# Nanobody substitutions at a loop and strand site of serine acetyltransferase

An isoleucine in a target loop lay at the centre of the site, ringed by aromatic side chains of the starting nanobody. The target was serine acetyltransferase from Enterobacteriaceae.

Target sequence: MLKKNAYDFLIRCLSDEVIRSPRPFSWFKTIHCGLKCADRRFYFWYRIWGYIYKTNTGFIHKFSMKRLNRLNHQYAIDIAPDAVIGEGFRIRHFPGIVIRPGCIIGKKVVLRQNTTIGSKTFNGEGTVIIGDHVDIGANSFILGDINIGSNVTIGAMSFIDKDIPDNHTVYTVKSNKTYLTKNMDNQQSAISNQQSAITTII

Starting nanobody: QVQLVESGGGLVQPGGSLRLSCVASGFTSSDTYDNWFRQAPGKEREFVAGVYEKVGTRYYADSVKGRFTVSRDDAKNTVYLQMNSLKPEDTGVYYCKRYDFRERKTLWGQGTQVTVSS

All structures and binding changes were computed by a predictive model rather than measured. Numbering runs sequentially along each chain and follows no antibody scheme. Substitutions always refer to the binder, and each candidate was built on the baseline, the best design at that point.

## 1. F101W

F101W had a negative predicted consequence for complex formation. In CDR3, the phenylalanine had rested against target I104 and I129, whereas the tryptophan variant could not be placed reliably. The larger ring may not have fitted this hydrophobic patch, and the baseline was retained.

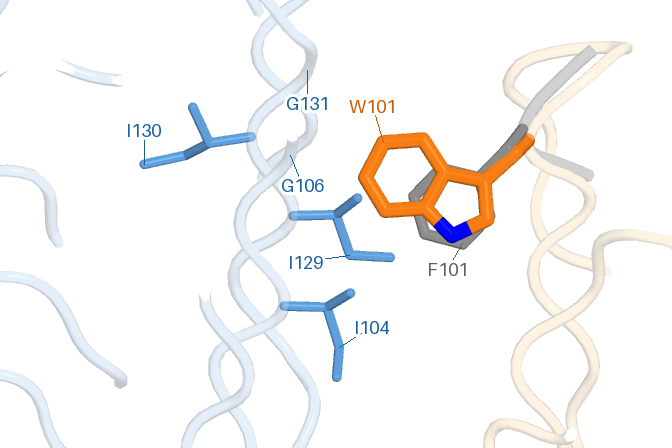
F101W near target I104 and I129, with the old side chain gray, the new one orange and target residues blue. Dashes in these pictures mark polar contacts in a single prediction; the text follows the consensus of the predictions, so the two can differ.

## 2. V55Y, R58K and F101P

According to the prediction, the V55Y, R58K, F101P variant bound worse than the baseline. In CDR2, V55 had contacted target F9 and V84, and R58 target L2, while F101 had covered the two isoleucines. No dependable binding geometry emerged, and the loss could not be assigned to one substitution. None was kept.

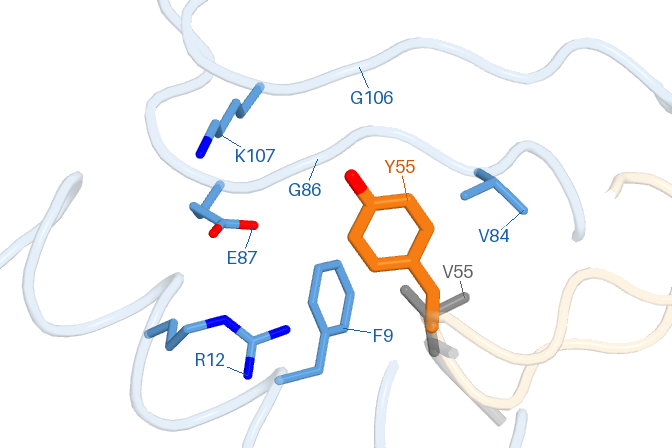
V55Y near target F9, R12 and V84.

## 3. Y33H

When Y33H was introduced, predicted binding held roughly steady. Histidine preserved this CDR1 position's contact with target I104, and binder Y59 gained one with target G102. A smaller ring apparently sufficed here, but tyrosine stayed in the baseline.

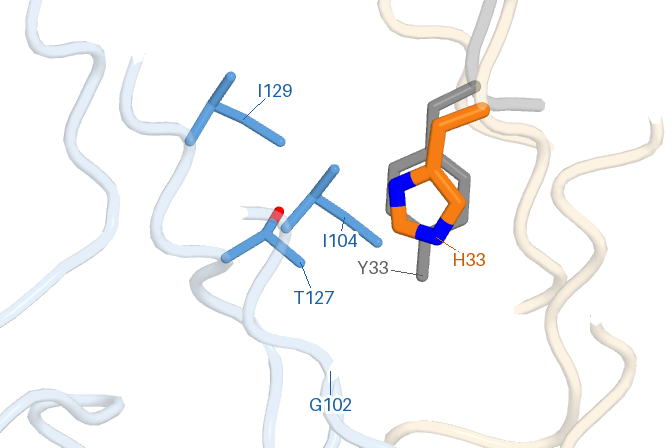
Y33H beside target G102, I104, T127 and I129.

## 4. Y59I

With Y59I, the computed affinity rose. This CDR2 position lost its hydrogen bond to the backbone of target D82 but still lay against that residue, and binder T57 gained a hydrogen bond to target K54. A smaller aliphatic side chain may have let the loop settle more favorably. The candidate became the baseline.

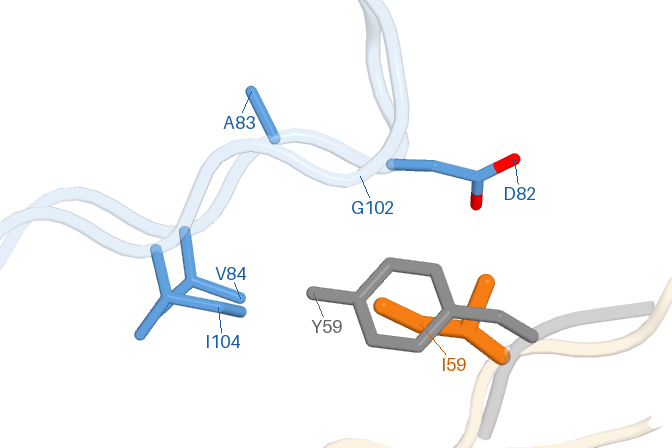
Y59I beside target D82, A83 and V84.

## 5. V55L, Y99F and R104E

Modelling V55L, Y99F and R104E together suggested much poorer binding. V55 had touched target F9, Y99 in CDR3 had lain against target I129 and N147, and R104 had formed a salt bridge with target D166. The variant had no reliable pose and was discarded. Charge repulsion from D166 was a plausible cause, although no substitution was tested alone.

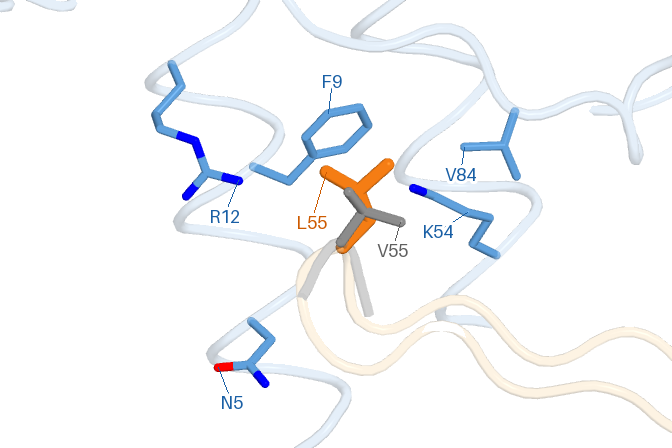
V55L, overlaid on the baseline pose, near target F9, K54 and V84.

## 6. G56D

The predicted consequence of G56D for complex formation was a gain. The CDR2 glycine had only grazed the target, whereas aspartate contacted target K3, N5 and A6 and hydrogen bonded to the backbone of N5 and A6. These lie at the start of a helix, where a carboxylate can cap exposed backbone NH groups, which probably explained the gain.

Binder Y33 also acquired a hydrogen bond to the backbone of target G102 and contacts with T127 and I129. The T57 hydrogen bond and the R58 contact with target L2 were lost. G56D was carried forward.

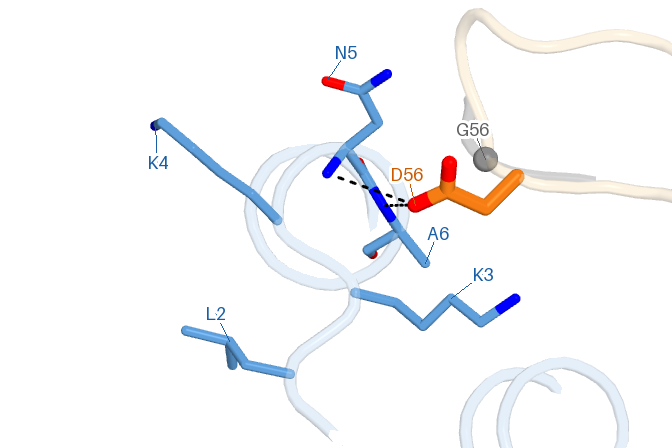
G56D beside target residues L2 through A6.

## 7. T57V

The T57V variant was predicted to bind worse than the baseline. Valine kept this CDR2 position's contact with target V84 and added target K54, but neighboring D56 lost its contact with target K3 and its hydrogen bond to the N5 backbone. Replacing the hydroxyl with a methyl group may have disturbed the helix cap. Threonine was retained.

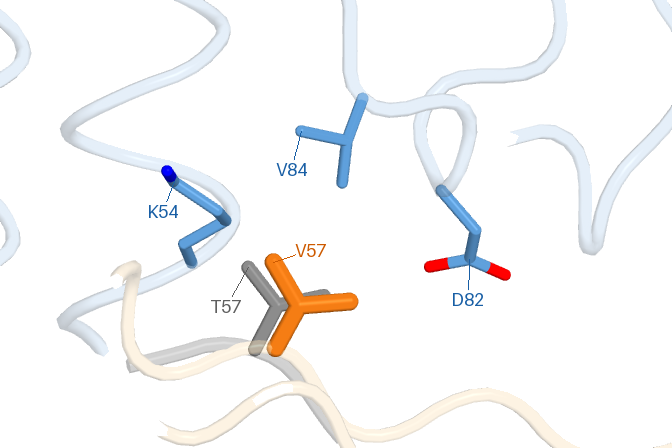
T57V near target K54, D82 and V84.

## 8. K54G

When K54G was introduced into CDR2, modelled binding declined. Lysine and glycine alike made only marginal contact with target N5, so the contacts did not explain the result. Added loop flexibility was one possibility. The baseline was unchanged.

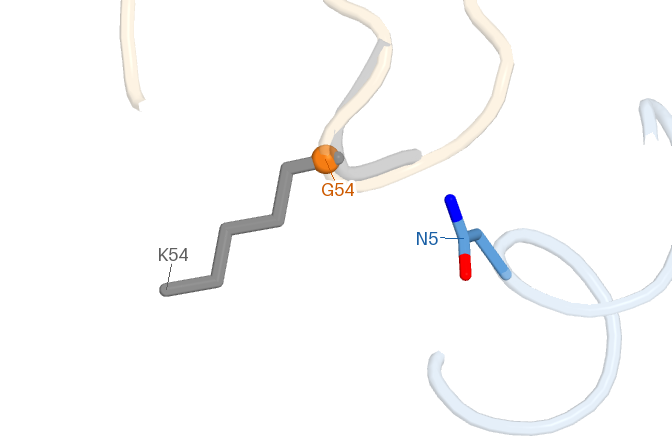
K54G near target N5.

## 9. F101Y

With F101Y, the expected affinity fell sharply. Tyrosine still reached target I129 but no longer I104, and binder F47 lost its contact with target T127. Taken with F101W, this suggested that the patch had little tolerance for a larger or more polar ring. Phenylalanine stayed.

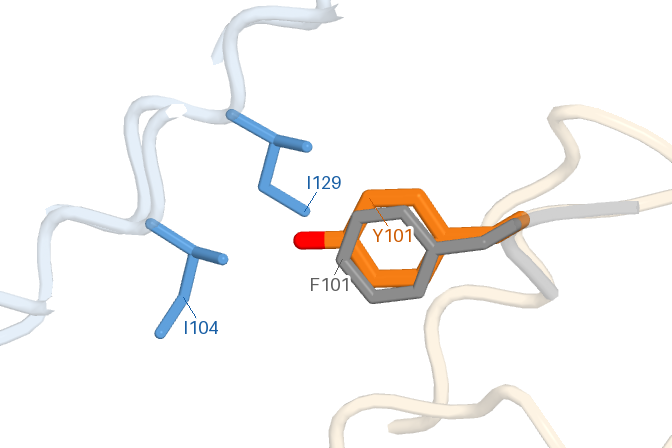
F101Y beside target I104 and I129.

## 10. Y52E

The calculation for Y52E pointed to far weaker binding. The CDR2 tyrosine had covered target V84 and I104, and with glutamate the model found no convincing complex. Exchanging a ring for a charge against these nonpolar residues was probably costly. The substitution was dropped.

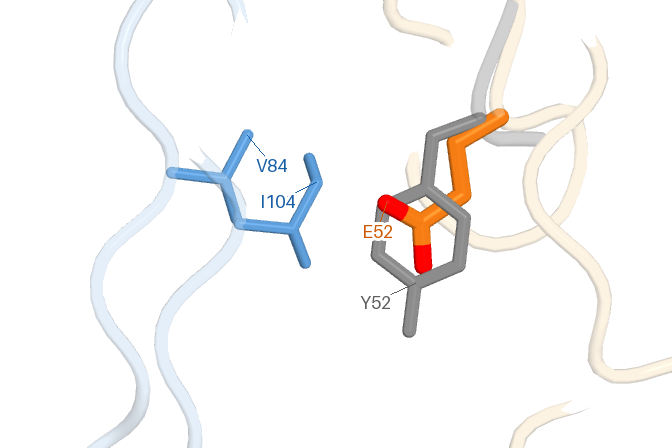
Y52E, overlaid on the baseline pose, near target V84 and I104.

## 11. D56S

For complex formation, D56S meant a predicted loss. Serine hydrogen bonded to the backbone of target L2 in place of aspartate's contacts with K3, N5 and A6, and binder E53 lost its backbone hydrogen bond to target N5. A neutral hydroxyl seemed a poor replacement for the capping carboxylate, so aspartate remained.

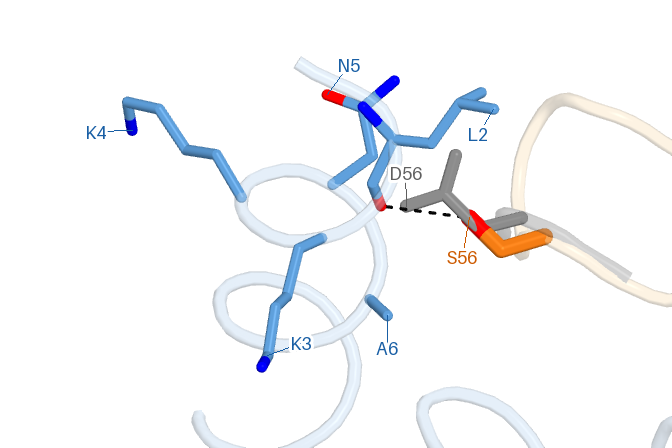
D56S beside target residues L2 through A6.

## 12. R104K

According to the model, the R104K variant bound better than the baseline. Lysine kept the CDR3 salt bridge to target D166, without arginine's additional packing. In the framework, F37 replaced F47 against target T127, E44 reached target T121, and R45 hydrogen bonded to the backbone of target E125. The slimmer cation may have allowed the binder to reseat slightly. R104K entered the baseline.

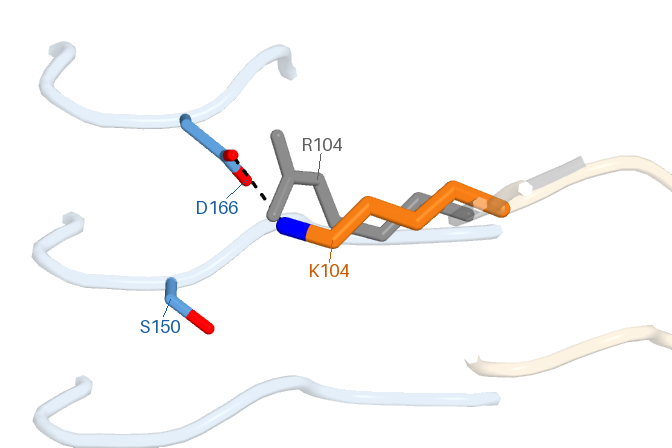
R104K near target S150 and D166.

## 13. Y33W, V55F and T106Q

When Y33W, V55F and T106Q were introduced, predicted binding declined steeply. Y33 had engaged target G102, I104, T127 and I129, V55 had touched target F9 and V84, and T106 in CDR3 had hydrogen bonded to target N147. The variant could not be positioned with confidence and was set aside. All three side chains had grown, so crowding was plausible, but their effects could not be separated.

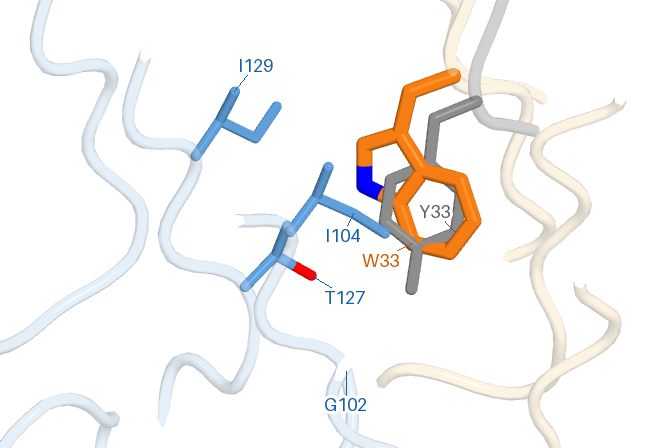
Y33W among target G102, I104, T127 and I129.

## 14. Y99K

With Y99K, the modelled affinity dropped substantially. Tyrosine had lain across the target strand residues I129 and N147, while lysine yielded no trustworthy pose. A flexible, charged chain probably could not replace the flat ring, even with target D145 nearby. Tyrosine was kept.

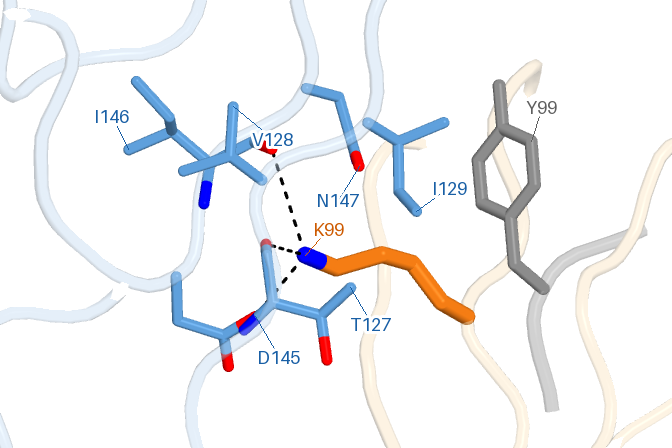
Y99K near target I129, D145 and N147.

## 15. S30T

Evaluation of S30T suggested essentially unchanged binding. Neither residue at this CDR1 position made a persistent target contact, which was consistent with the neutral result. The baseline stood.

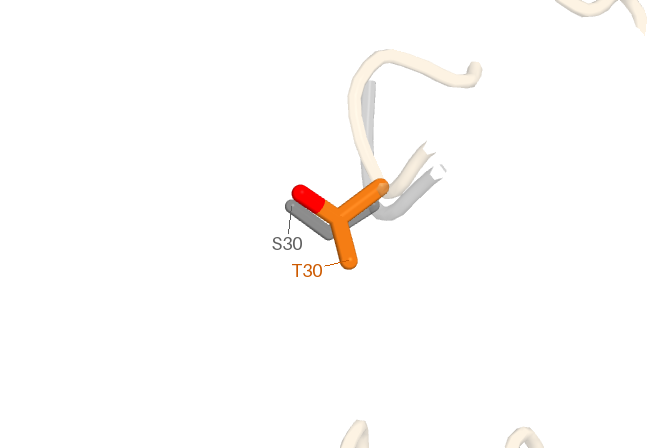
S30T, with no target residue close enough to be drawn.

## 16. T57S, R58D and I59M

The combined effect of T57S, R58D and I59M on complex formation was a predicted gain. Serine kept contact with target K54 but released V84, and position 58 remained marginal to target D82. Methionine retained D82 and exchanged isoleucine's contact with target G102 for A83, V84 and I104.

In the framework, F37 moved from target E125 and G126 toward D145, F47 reached target P101, and the R45 backbone hydrogen bonded to target K120. Binder Y33 lost target T127. Methionine's longer reach offered a possible explanation, but no substitution was isolated. All three were carried forward.

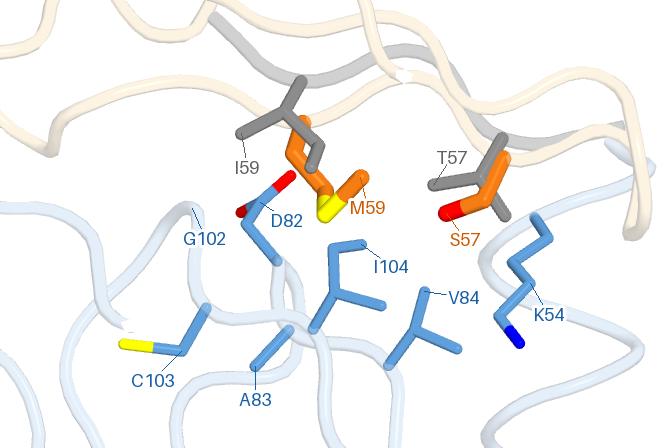
I59M and T57S near target K54, D82, A83, V84 and I104.

## 17. K97L

The K97L variant was predicted to bind far worse than the baseline. The CDR3 lysine had hydrogen bonded to target T127 and, in the starting design, formed a salt bridge with target D145. Leucine could make neither interaction, which may explain why no credible complex was obtained. Lysine was retained.

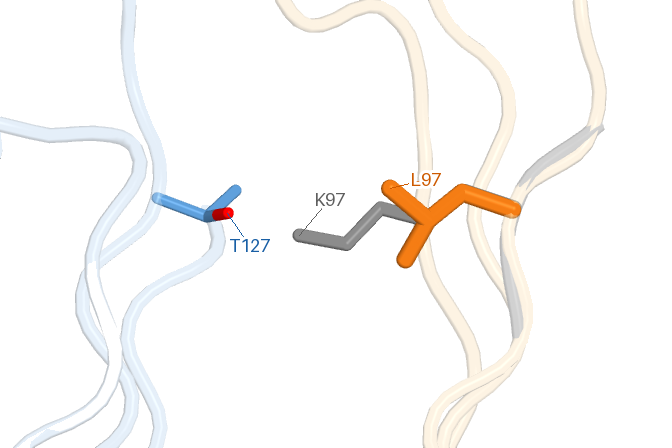
K97L, overlaid on the baseline pose, near target T127.

## Final design and preferences of the site

Candidate 16 was the best overall, carrying G56D, T57S, R58D, Y59M and R104K relative to the start. Its interface was modelled with confidence, and its predicted binding was far better than that of the starting nanobody.

Final sequence: QVQLVESGGGLVQPGGSLRLSCVASGFTSSDTYDNWFRQAPGKEREFVAGVYEKVDSDMYADSVKGRFTVSRDDAKNTVYLQMNSLKPEDTGVYYCKRYDFREKKTLWGQGTQVTVSS

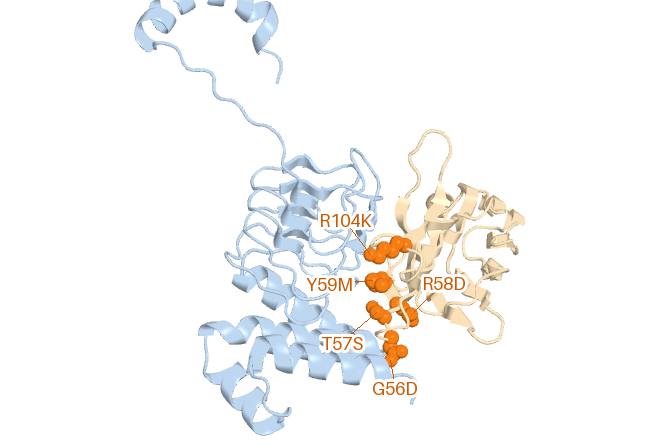
The final complex, with the target pale blue, the binder pale orange and side chains that differ from the start as orange spheres.

The predictions favored covering target V84, I104 and I129 with rings, supplied by binder Y52, Y99 and F101 and supported by Y33, where histidine was tolerated in an early baseline. An aliphatic residue suited binder position 59. Valine persisted at 55, although larger residues there were tested only in combinations.

Around this hydrophobic centre, the predictions favored aspartate at 56 to cap the target helix at N5 and A6, a small hydroxyl residue at 57, lysine at 97 near target T127 and D145, and lysine at 104 opposite target D166. They disfavored charges at binder positions 52 and 99, larger or more polar rings at 101, glycine at 54, valine at 57, and removal of the charge at 56 or 97.